Biochemist: The target is a protein tyrosine phosphatase from a gastropod, with this sequence: MAYMSSQENPGSVLESSLDQSDSDQEDAENLDLSPFTIDWLDLDFVGCPKSLGICALPGCRFKSTWRSLLHDLQCLKQAGVEDVFCLCTRGEFHLYRCQDLLEKYSEHEITVHHYPVNDGQVPPMEDLMKIIEDLRVCLMMGKRTVVHCFGGLGRSCVVVACTMMAMDETLRPEDVFKKLRDLRGAGAIQTVKQYNFVNEFHELQNRFNTDRSADDRSASR

The starting design is a 66-residue minibinder: SLAEKIVEKKKEYQGEFAEAVKKELEKLGEITPESVARIIVRLGFQNERELMEYVMKLIKEEEEKQ

Where does it sit?

Structural biologist: Against a helical patch of the target, where charged E133, D134 and R136 adjoin hydrophobic V137, M140, M141 and M167. All structures and outcomes here come from computational predictions assessed at the interface, not from measurements.

Biochemist: The first trial is V41R. Binder V41, in helix 3, rests against target E133, R136 and V137. What happens?

Structural biologist: Predicted affinity is lower, so the start remains the running best. No reliable pose emerges; arginine may be too long and polar here.

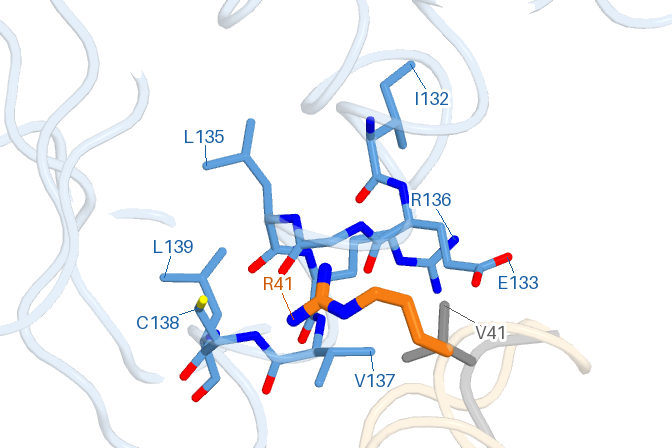
V41R overlaid on the earlier pose, with the old side chain gray, the new one orange and target residues, including E133, R136 and V137, blue. Here and below, any dashes link polar atoms that lie close in one sampled model; the text goes by what most predictions agree on, which may be fewer bonds.

Biochemist: And V41M, replacing the same valine?

Structural biologist: The modelled interface deteriorates, and the binder's placement is uncertain. Methionine is hydrophobic too, so valine's compact shape probably matters.

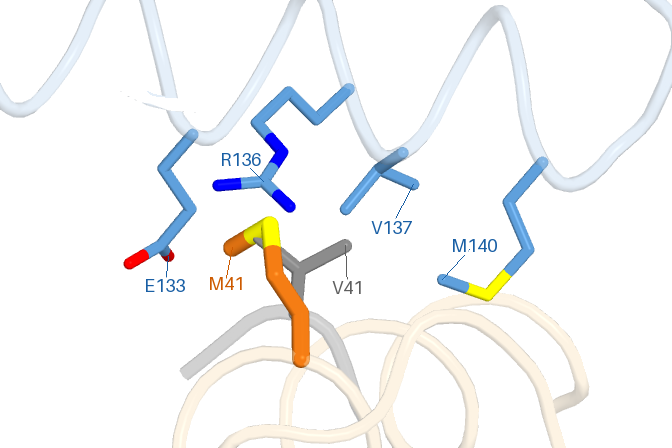
V41M beside target E133, R136, V137 and M140.

Biochemist: K11R changes a helix 1 lysine with no stable target contact.

Structural biologist: Predicted affinity is about the same, and the lysine stays. The pose shifts, but arginine finds no lasting partner either.

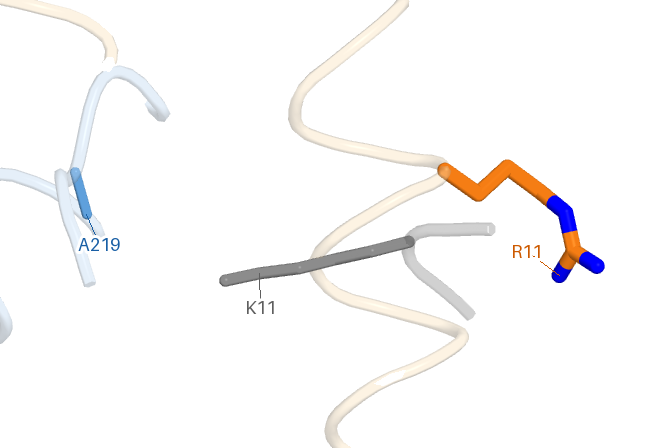
K11R with target A219.

Biochemist: Next come I40F and Q46K together. Binder I40, in helix 3, contacts target M140, while loop residue Q46 hydrogen-bonds to the target's M167 backbone.

Structural biologist: The modelled interface improves, making this the running best. In a shifted pose, F40 only grazes M140, while K46 hydrogen-bonds to the backbones of target V46 and M167 and lies against G47 and M167. Lysine's reach may help, but this trial cannot separate the two mutations.

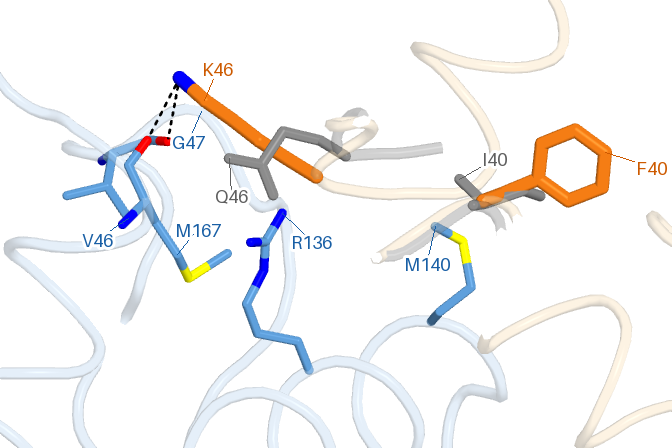
I40F and Q46K among target V46, G47, R136, M140 and M167.

Biochemist: What about V41F? That valine now touches target R136, V137 and M140.

Structural biologist: Predicted affinity is far lower, with no dependable pose. The ring probably crowds a snug space, and valine stays.

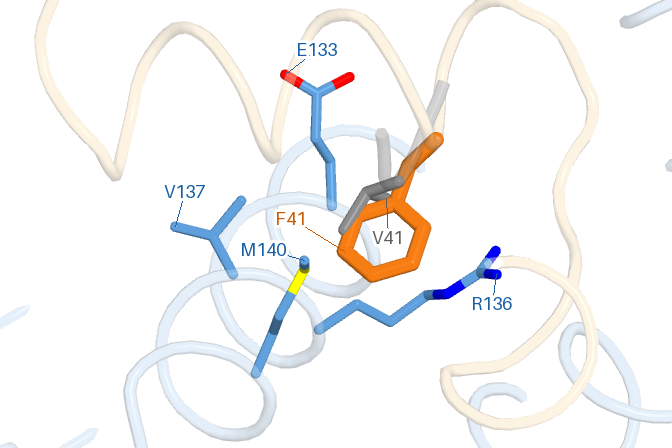
V41F beside target E133, R136, V137 and M140.

Biochemist: Another trial pairs R38W with V41G. Binder R38, a helical turn from that valine, forms salt bridges with target E133 and D134 and leans on V137.

Structural biologist: The modelled interface deteriorates sharply, so neither is kept. The binder cannot be placed with confidence. Tryptophan cannot form salt bridges, and glycine sacrifices packing and helix stability; either could be responsible.

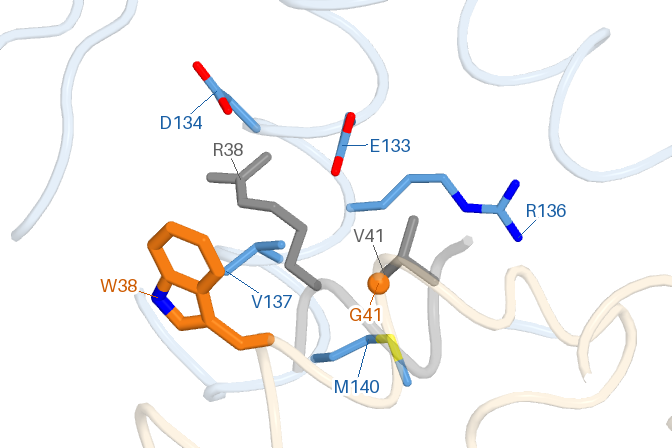
R38W and V41G with target E133, D134, R136, V137 and M140.

Biochemist: How does F17K fare? Binder F17, in helix 2, has no consistent target contact.

Structural biologist: Predicted affinity is higher, and the mutation joins the running best. K17 has no consistent contact either, but binder M52 now meets target M140, suggesting an indirect effect on how the helices settle.

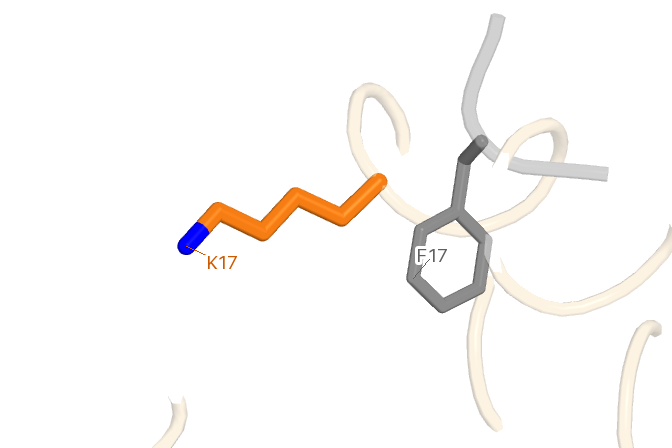
F17K, with no target residue close enough to draw.

Biochemist: And R38T alone? The arginine bridges to target E133 and D134, but also sits near the target's like-charged K130.

Structural biologist: The modelled interface deteriorates, so arginine stays. Threonine only brushes E133 and V137, and binder V41 trades target M140 for E133. The salt bridges apparently outweigh any repulsion from K130.

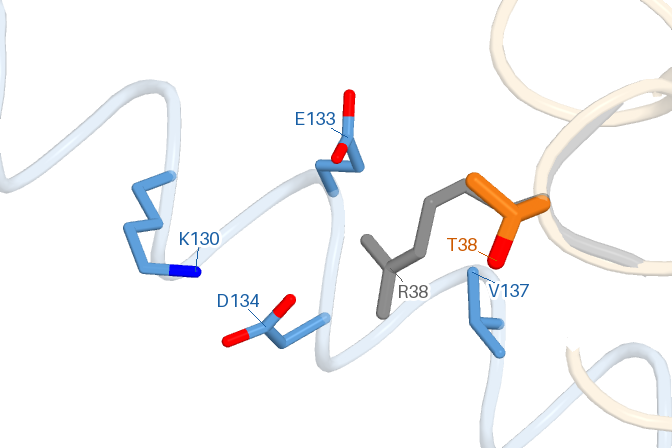
R38T with target K130, E133, D134 and V137.

Biochemist: I31Y alters a binder loop residue that lacks a steady partner on the target.

Structural biologist: Predicted affinity is much lower, and the mutation is dropped. Tyrosine gains no partner, and binder A37 loses contact with target M141. Perhaps the larger ring disturbs the approach to helix 3, though the contacts hardly explain so large an effect.

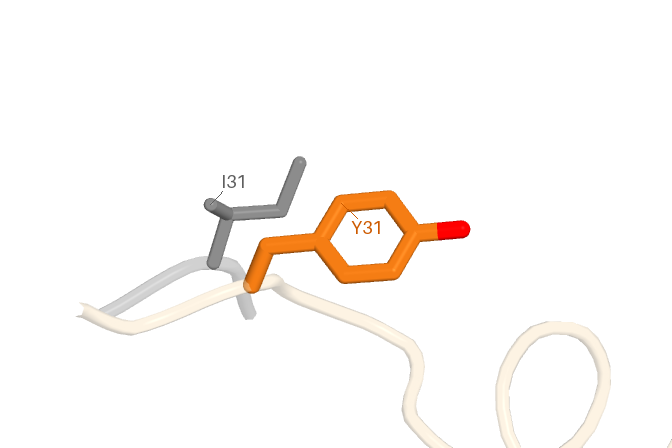
I31Y, with no target residue within drawing range.

Biochemist: What of P33F? This helix 3 proline just skims target M141.

Structural biologist: The modelled interface holds about level, so proline stays. Phenylalanine settles against M141 while binder A37 loses it, plausibly an even exchange.

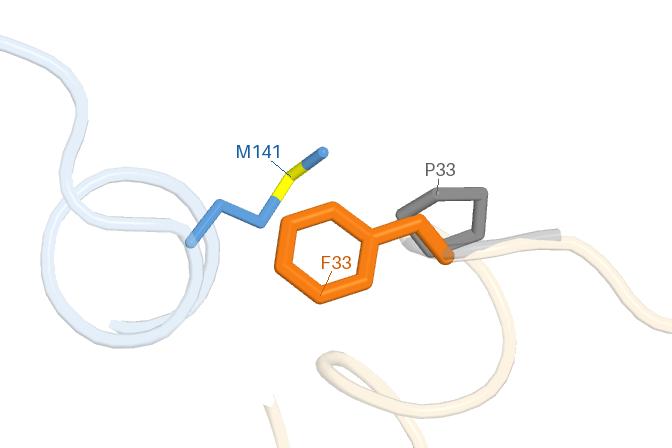
P33F beside target M141.

Biochemist: K10V replaces a helix 1 lysine that makes no persistent target contact.

Structural biologist: Predicted affinity is far higher, giving a new running best. V10 makes none either, but binder F40, N47 and R49 gain packing against target M140, C48 and K50, respectively, while binder K46 loses its hydrogen bond to M167. Valine may adjust the binder's internal packing and hence the face it presents.

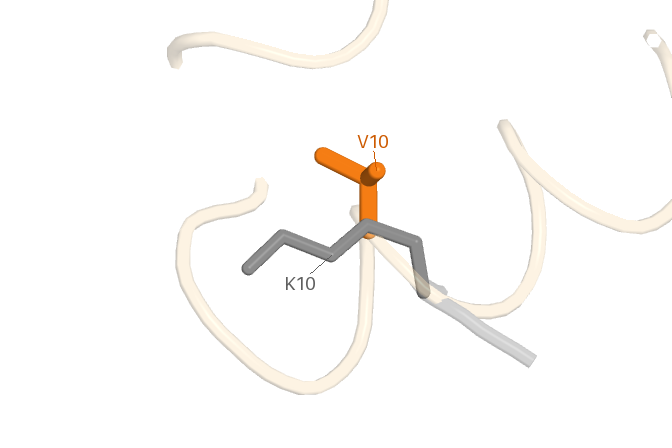
K10V, with no target residue near enough to show.

Biochemist: Now F40R with N47K. Binder F40 lies on target M140, and N47, in a binder loop, on target C48 and P49.

Structural biologist: The modelled interface deteriorates greatly, and both are discarded. In a different pose, R40 still reaches M140, but K47 has no stable contact. Charge beside methionine or the lost loop packing could each contribute.

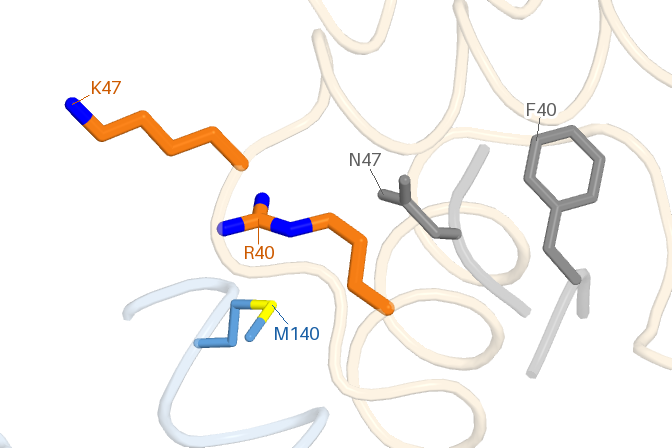
F40R and N47K near target M140, with the old binder overlaid on the new pose.

Biochemist: K46Q restores the binder's original glutamine. The lysine now only lightly touches target R136, M140 and M167.

Structural biologist: Predicted affinity is essentially unchanged, so lysine remains. Glutamine packs against M167 and hydrogen-bonds to its backbone, while binder N47 loses target C48; these changes may cancel.

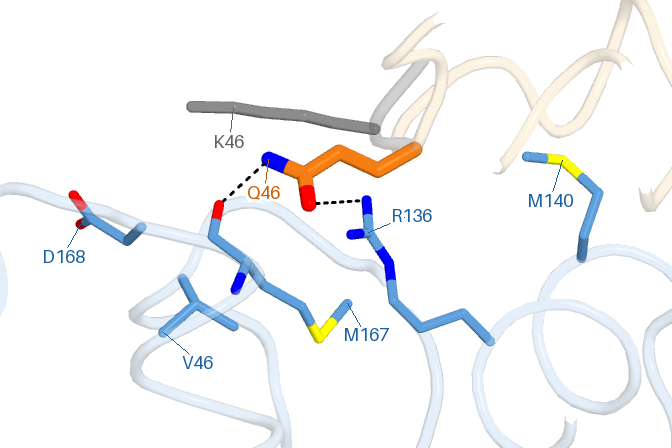
K46Q among target V46, R136, M140, M167 and D168.

Biochemist: And F40P, replacing the ring that rests on target M140?

Structural biologist: Predicted affinity is far lower, and phenylalanine stays. Proline still contacts M140, but binder A37 and N47 lose their packing against target M140 and C48. Lacking a backbone amide hydrogen, proline probably distorts helix 3.

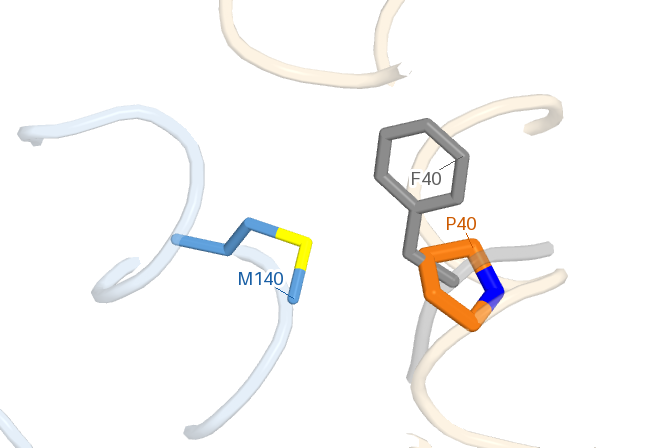
F40P beside target M140.

Biochemist: What does P33A do, at the proline grazing target M141?

Structural biologist: It leaves the modelled interface much as it is, and is not kept. Alanine also grazes M141, although binder F40 and R49 lose their packing against target M140 and K50. This seems a tolerant edge position.

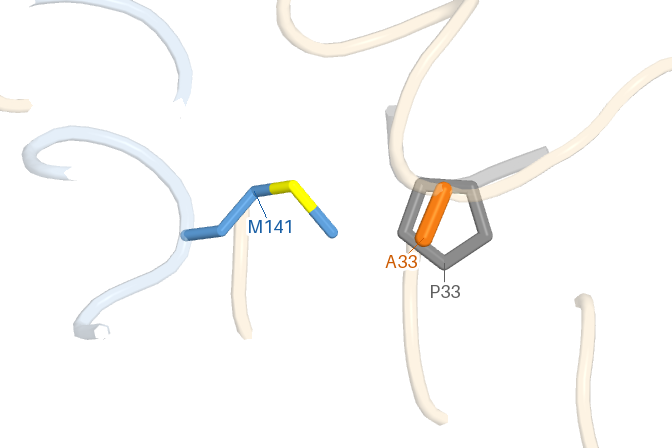
P33A beside target M141.

Biochemist: Which design ranks best overall?

Structural biologist: The one carrying K10V, F17K, I40F and Q46K, with a confidently modelled interface and far higher predicted affinity than the start: SLAEKIVEKVKEYQGEKAEAVKKELEKLGEITPESVARIFVRLGFKNERELMEYVMKLIKEEEEKQ

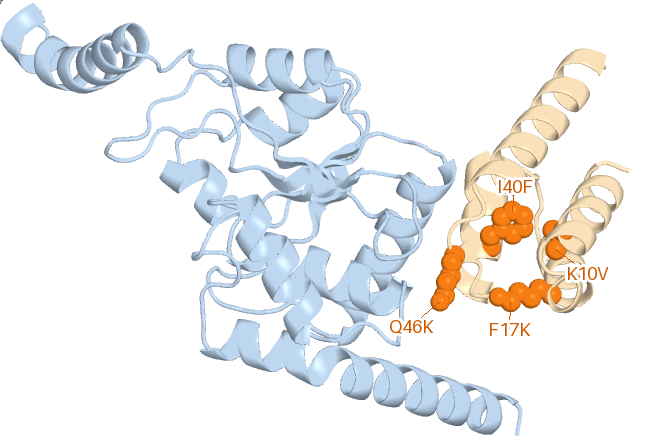
The whole final complex, with the target pale blue, the binder pale orange and side chains that differ from the start as orange spheres.

Biochemist: So what does this target want from a binder?

Structural biologist: The predictions favor a helix matching both halves of the patch. Binder R38 and R42 supply positive charge for target E133, with R38 also bridging to D134. Compact, hydrophobic V41 fits among target E133, R136, V137 and M140. Nonpolar A37, F40 and M52 of the binder gather around target M140, and binder E34 lies against M141. At the rim, the binder's F45 backbone hydrogen-bonds to target R136, while N47 and R49 cover the target's C48 to K50 loop.

Away from the interface, the predictions favor valine at binder position 10, lysine at 17 and isoleucine over tyrosine at 31. Positions 33 and 46 tolerate the alternatives tried. The predictions argue against enlarging V41, removing the charge at 38, placing proline at 40, or pairing positive charges at 40 and 47.